Researcher: The target is a nitroreductase family deazaflavin-dependent oxidoreductase from the Terrabacteria group. The site is a mostly helical stretch, rich in alanine, with acidic residues at one end.

Target sequence: MSESQNWNAKVIAEFRANGGQVQAAYDNPPPMLLLHTVGAKSGKLHIVPMRTLEHGGAMYVFASAHGRDRHPDWYYNLIAHPEIVIEKGTQTIAVRATEVLGEERDAIFALQAARFPLFAEYAQKLSRVIPVIRLDHQPEGAR

Starting minibinder, 64 residues: MFTEKDEKESKKYLKKALKAYRALMRAKKKKGASKKELKKLFRRWLYYIYKLAKVLGFSIEDYL

This is the structural model for those sequences.
């Protein structure tokens, strides 16, 4: 089992055991999400924990890949299969993922960097542009 | 407490951060951009990120 797979499993277990709460080394962490992503080629379920930036009534996630200079697999999976289910708190929510581009992307990234200086370091170090994904709640009856 | 003044200032600093970020990204794409130029542009963007963090009430220690 890889270190990232082991970390994900531990975070998922903590999330589900504690009503969606996962410890952070800093105060007032943003909400944790469990994204039920679908493999772009395999069609297999991959549950990925990550914190979300809530802004303007929407949820945003960042394909930072812990500062690696490659987009994470979940980004490609989410672009290929944008209608997914997420867990937030004790709720299961249907969402649609949209990649945010241009000035809107830069504005959301600036808010993230203001909250987490590590993202400013990523912007300096990385040759790739970190994708920003908006998750919109699906209306009742949507699939 | 987040006031109407704070909201106006956050919008101002966000706008300035966006302008600085675009200058940085444009320079990063240029062939031959110096390391000194890139560092200067990054510091300008970081300055406005710092101002934004301060208005929003986030920690600023890592920017000092």
């Amino acid at each position: 089992m890889s270190e990232s797979q082991n970390w994900n499993a531990k975070v998922i277990a903590e999330f589900r055991a504690n009503g969606g709460q996962v410890q952070a080394a800093y105060d007032n962490p943003p909400p944790m999400l469990l994204l039920h992503t679908v493999g772009a080629k395999s069609g297999k379920l991959h549950i990925v924990p990550m914190r979300t930036l809530e802004h303007g009534g929407a949820m945003y996630v960042f394909a930072s890949a812990h500062g690696r200079d490659r987009h994470p697999d979940w980004y490609y999976n989410l672009i290929a299969h944008p209608e997914i289910v997420i867990e937030k708190g004790t709720q299961t929510i249907a969402v649609r993922a949209t990649e945010v581009l241009g000035e809107e992307r830069d504005a959301i990234f600036a808010l993230q960097a203001a909250r987490f200086p590590l993202f400013a370091e990523y912007a300096q170090k990385l040759s790739r542009v970190i994708p920003v994904i908006r998750l919109d709640h699906q209306p009742e009856g949507a699939r | 407490m987040f006031t109407e003044k704070d909201e106006k200032e956050s919008k101002k600093y966000l706008k300035k951060a966006l302008k600085a970020y675009r200058a940085l990204m444009r320079a990063k794409k240029k062939k031959g951009a110096s390391k000194k130029e890139l560092k200067k542009l990054f510091r300008r963007w970081l300055y406005y990120i710092y101002k934004l963090a301060k208005v929003l009430g986030f920690s600023i220690e890592d920017y000092l």

How do they fit together?

Modeller: All structures and outcomes here are computed, not measured. The binder's first helix lays L14, L18, Y21 and R22 along target residues E103 to A107, while K28 reaches the target backbone farther along. Its second helix covers the target's A110, A113, A114 and A120, and its tail loop meets target R115 and P117.

Researcher: Is the mutant with L18M, R22S and D62S predicted to strengthen or weaken binding?

Modeller: Neither; predicted binding stays about the same, so we keep the starting design. M18 covers the same target residues as leucine, and S62 still rests on target P117. S22 gives up the salt bridge to target E103, a loss that extra packing by binder L14 and Y21 may offset.

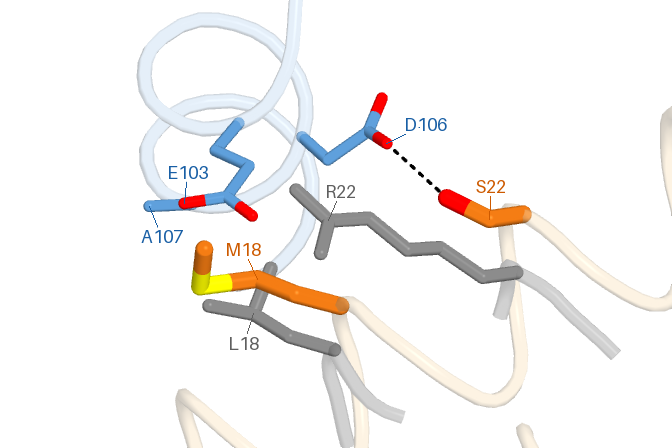
L18M and R22S beside target E103, D106 and A107, with old side chains gray, new ones orange and target residues blue. Each close-up shows one of several predicted models, with close polar atoms joined by dashes; the text goes by what most predictions agree on, which may be fewer bonds.

Researcher: What would you expect R22H, W45M and Y63M to do to binding?

Modeller: Probably weaken it greatly. No reliable placement emerges. The substitutions remove the arginine paired with target E103, a broad ring over target F109 and nearby alanines, and a tyrosine bonded to the backbone of target A113. Their effects cannot be separated.

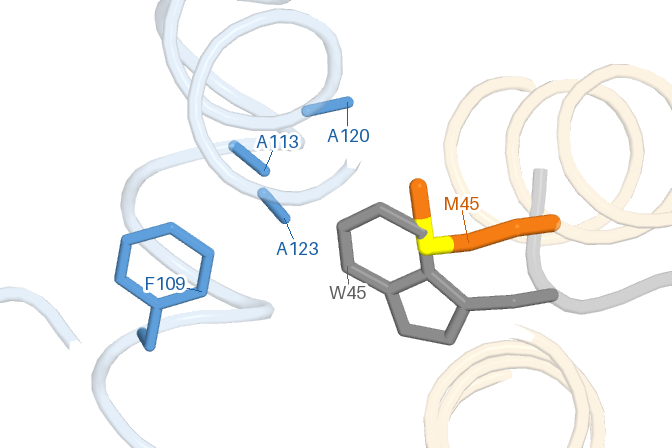
W45M with target F109, A113, A120 and A123.

Researcher: How does F42H alter recognition of the target?

Modeller: Predicted recognition worsens. On the second helix, phenylalanine lies against target A120 and Q124. Histidine hydrogen-bonds to both, but those bonds may not repay the cost of taking polar groups out of water in this setting.

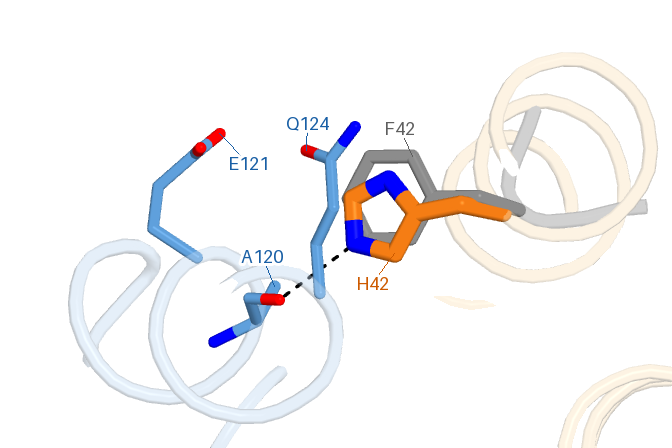
F42H with target A120, E121 and Q124.

Researcher: Consider R22Y, L46I and L52V. Do they raise, lower or preserve binding?

Modeller: They lower predicted binding sharply, leaving the pose uncertain. Tyrosine cannot replace the salt bridge to target E103, and the leucines near target A120 and A114 become beta-branched residues, which generally suit helices less well. Any of these could contribute.

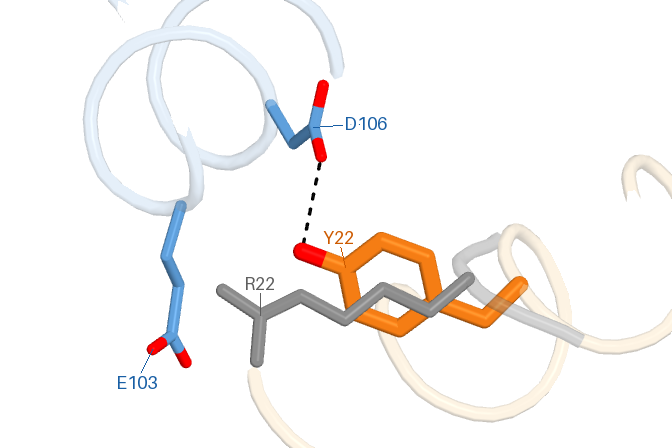
R22Y with target E103 and D106.

Researcher: Is L24F likely to strengthen binding?

Modeller: No, it probably weakens it. Leucine here on the first helix has no consistent contact, whereas phenylalanine reaches target Q124. Despite gains elsewhere too, binder Y63 loses its backbone hydrogen bond to target A113, suggesting that the ring shifts the overall fit.

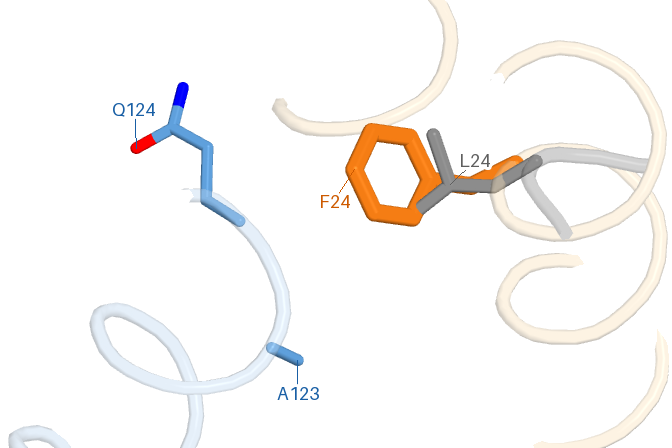
L24F with target A123 and Q124.

Researcher: Are L18V, F42H and W45F together predicted to strengthen or weaken binding?

Modeller: They are predicted to strengthen it greatly, making this the best design so far. V18 keeps target D106 and A107 but leaves E103, H42 bonds to the backbone of target A120, and F45 retains only A120 from tryptophan's wider patch. Meanwhile binder L14 gains target L111, and Y21 gains target F109 and A123. Smaller side chains may let the helices settle better. F42H alone is unfavorable, so context seems to matter, and no single substitution earns the credit. All three carry forward.

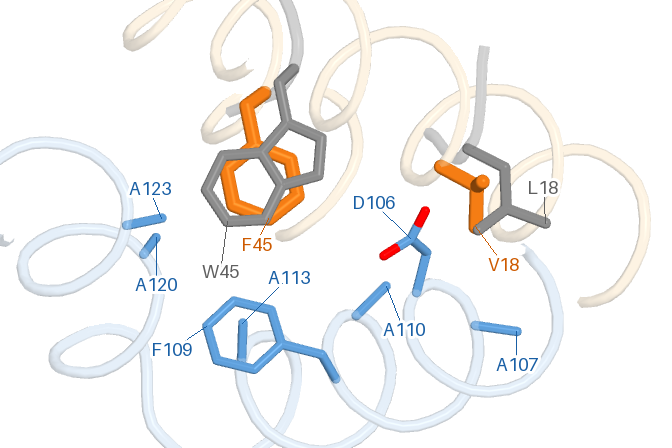
W45F and L18V with target D106, A107, F109, A113 and A120.

Researcher: On that background, what do you expect from A53L?

Modeller: Much weaker predicted binding. The binder's alanine sits against target A114, which leucine only grazes, and binder D62 ends up near the like-charged target D27. The extra bulk probably displaces this end of the second helix.

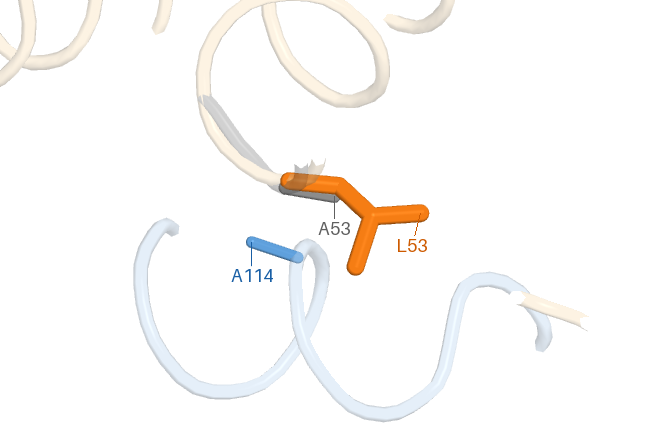
A53L with target A114.

Researcher: How does L52F alter recognition?

Modeller: Modelled recognition becomes far worse. The ring keeps leucine's contact with target A114 and adds L111, but binder L14 loses L111, and binder L46 and I49 lose alanine contacts. It seems to gain its place at its neighbors' expense.

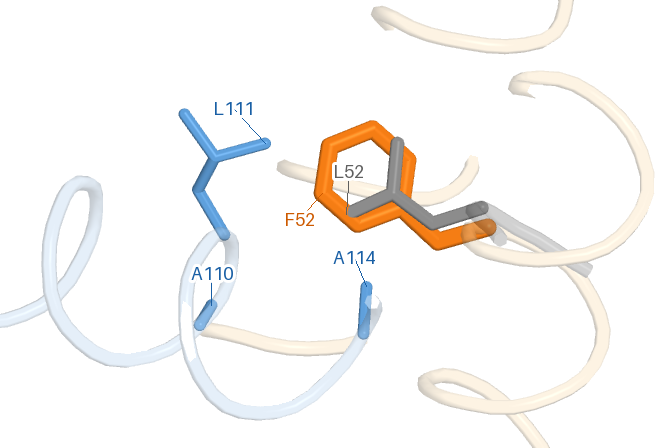
L52F with target A110, L111 and A114.

Researcher: Take R22K, L52V and L64W. Is binding raised, lowered or preserved?

Modeller: Lowered, in the prediction. K22 pairs with target E103, whereas arginine in the best design so far pairs with D106. V52 still meets target A114, and position 64 remains off the interface. Nearby packing is both gained and lost, so no clear cause stands out.

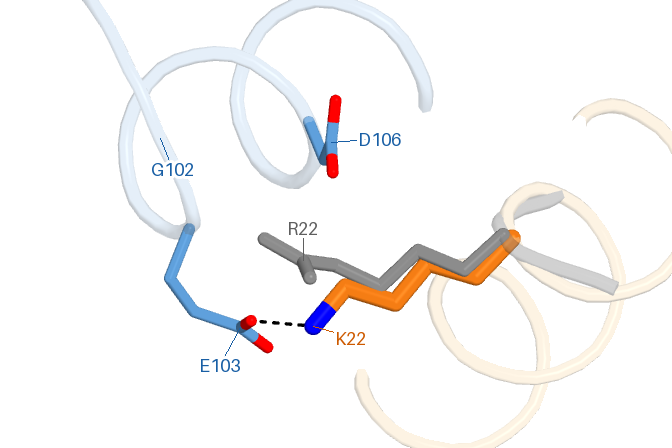
R22K with target G102, E103 and D106.

Researcher: Is Y21M likely to improve binding?

Modeller: No, it is expected to weaken it. Methionine keeps contact with target D106 and F109, but loses A123 and the hydrogen bond to R105. Tyrosine probably suits this spot by combining a broad ring with a polar tip.

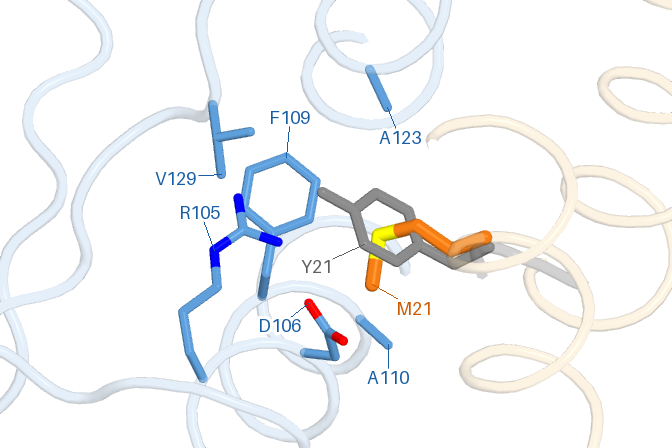
Y21M with target R105, D106, F109 and A123.

Researcher: Would I49E, E61M and Y63W strengthen or weaken binding?

Modeller: They are predicted to weaken it severely, with no dependable pose. Neither loop position has a stable contact beforehand, but I49 covers target A110, A113 and A114. A charge against those methyl groups is a plausible cause, though it is not isolated here.

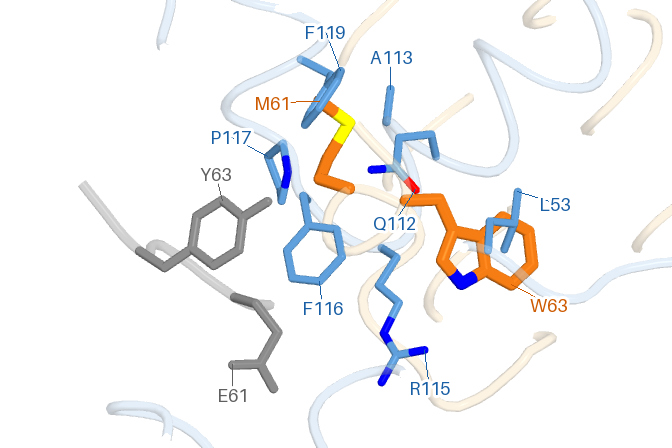
Y63W and E61M, with the mutant laid onto the earlier design's pose, near target A113, R115, F116 and P117.

Researcher: What would you expect of L14Y, H42F and A53G?

Modeller: A large drop in predicted binding, again without a trustworthy placement. Tyrosine adds bulk where leucine meets target A107 and L111, and phenylalanine cannot make histidine's bond to target A120. Glycine removes the methyl facing target A114 and may loosen the helix. The blame could be shared.

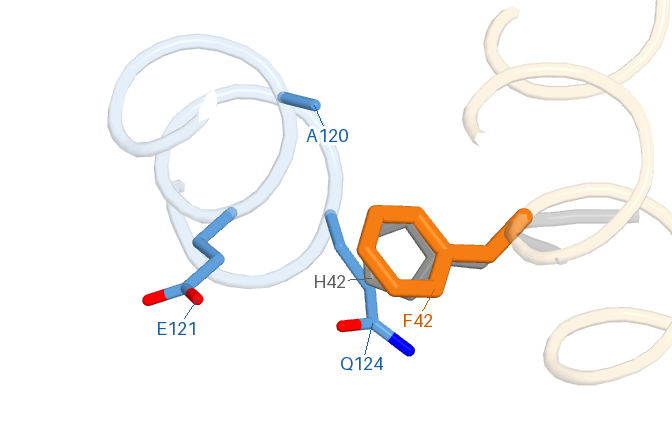
H42F with target A120, E121 and Q124.

Researcher: How does K28W change recognition?

Modeller: Predicted recognition worsens greatly. Lysine hydrogen-bonds to the backbone of target A123, Q124 and L126, where the helix gives way to a loop. Tryptophan merely leans on Q124. A flexible, positively charged donor probably suits the exposed carbonyls at that helix end.

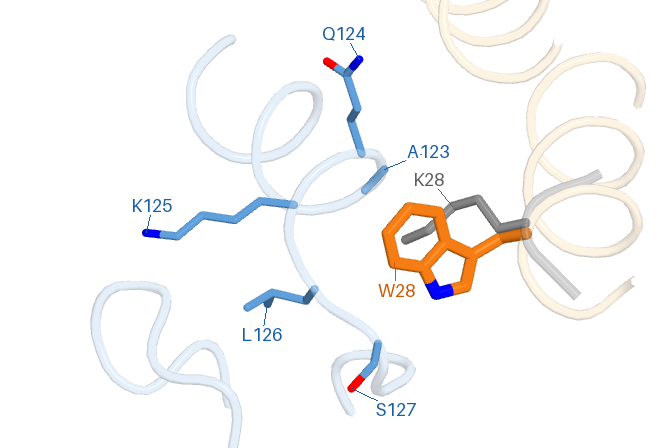
K28W with target A123, Q124 and L126.

Researcher: Consider E61F. Does it raise, lower or preserve binding?

Modeller: It roughly preserves computed binding and is not kept. Neither side chain engages the target consistently from this loop position, and a new hydrogen bond from binder H42 to target Q124 brings no evident benefit.

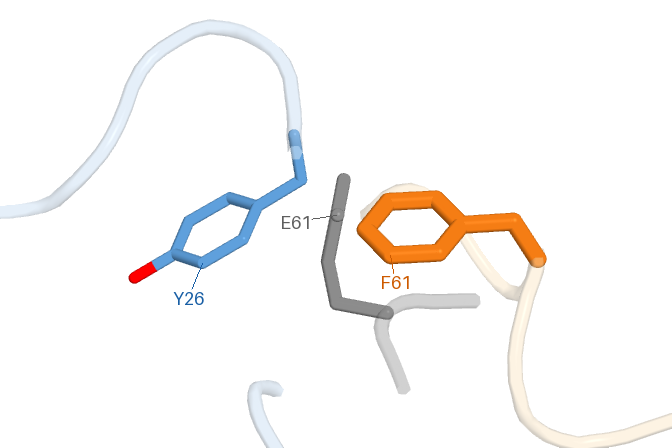
E61F, with the old binder laid onto the new pose, and target Y26.

Researcher: Is Y63Q likely to strengthen binding?

Modeller: No, it is predicted to be neutral, so tyrosine stays. Glutamine bonds to the backbone of target A114 and touches P117, where tyrosine in this design has no lasting contact. Ordering a flexible tail may cost about what those contacts provide.

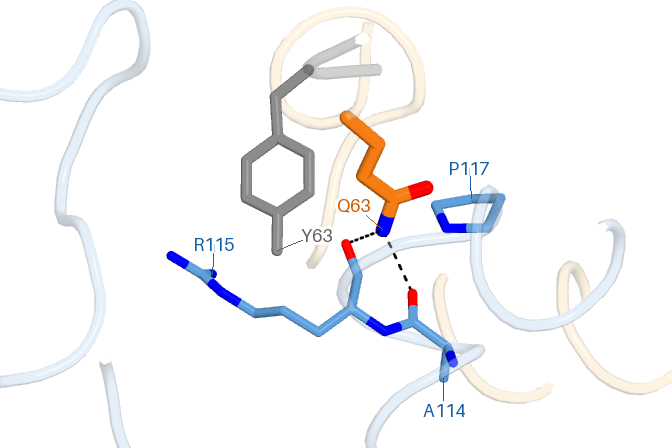
Y63Q, with the old binder laid onto the new pose, beside target A114, R115 and P117.

Researcher: Is the I49L mutant predicted to bind more strongly or more weakly?

Modeller: It is predicted to bind more strongly, and becomes the best design so far. Both side chains cover target A110, A113 and A114, and binder R22 loses some packing against target D106, so the contacts do not explain the gain. Leucine may fit the surface or support the helix better.

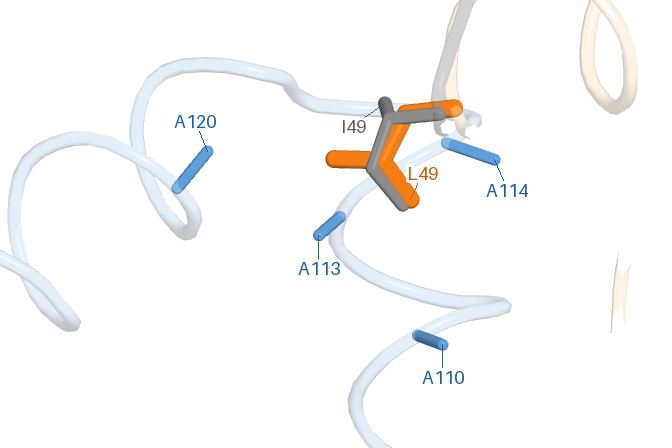
I49L with target A110, A113, A114 and A120.

Researcher: From there, what should V18F, L49I and A53L do?

Modeller: They are expected to weaken binding greatly, and no convincing pose appears. The mutant reverses the favorable change at 49, repeats a substitution at 53 that is harmful alone, and puts a large ring where valine meets target D106 and A107. The ring's own effect is unknown.

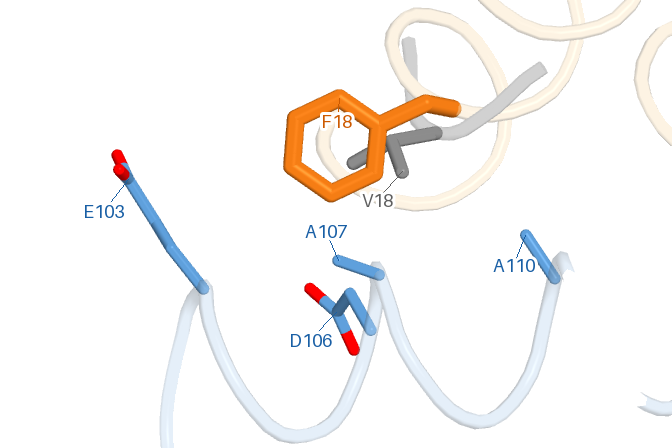
V18F with target E103, D106, A107 and A110.

Researcher: Which design is best overall?

Modeller: The one carrying L18V, F42H, W45F and I49L. Its predicted binding is far better than the starting design's, and its interface is modelled with confidence.

Final sequence: MFTEKDEKESKKYLKKAVKAYRALMRAKKKKGASKKELKKLHRRFLYYLYKLAKVLGFSIEDYL

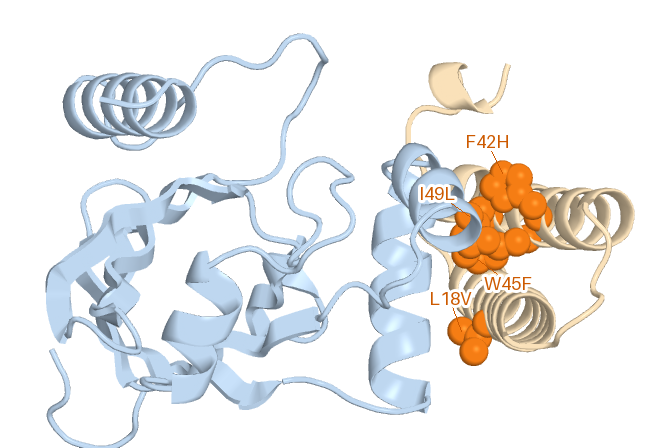
The whole final complex, with the target pale blue, the binder pale orange and side chains that differ from the start as orange spheres.

Researcher: What does this target want from a binder?

Modeller: The predictions favor moderately sized nonpolar side chains against its alanine-rich helix: leucine at binder positions 14, 49 and 52, with a small alanine at 53. V18, H42 and F45 are favored as a set. Around that core, they favor Y21 for packing and its bond to target R105, and K28 for the backbone at the target's helix end. Binder R22 pairs with the acidic patch, though one mutant loses it without net cost.

They argue against extra bulk at binder positions 24, 28, 52 and 53 and, less certainly, a charge at 49. Single substitutions at tail positions 61 and 63 make little difference. Above all, they discourage adding a contact at the expense of the fit along both helices.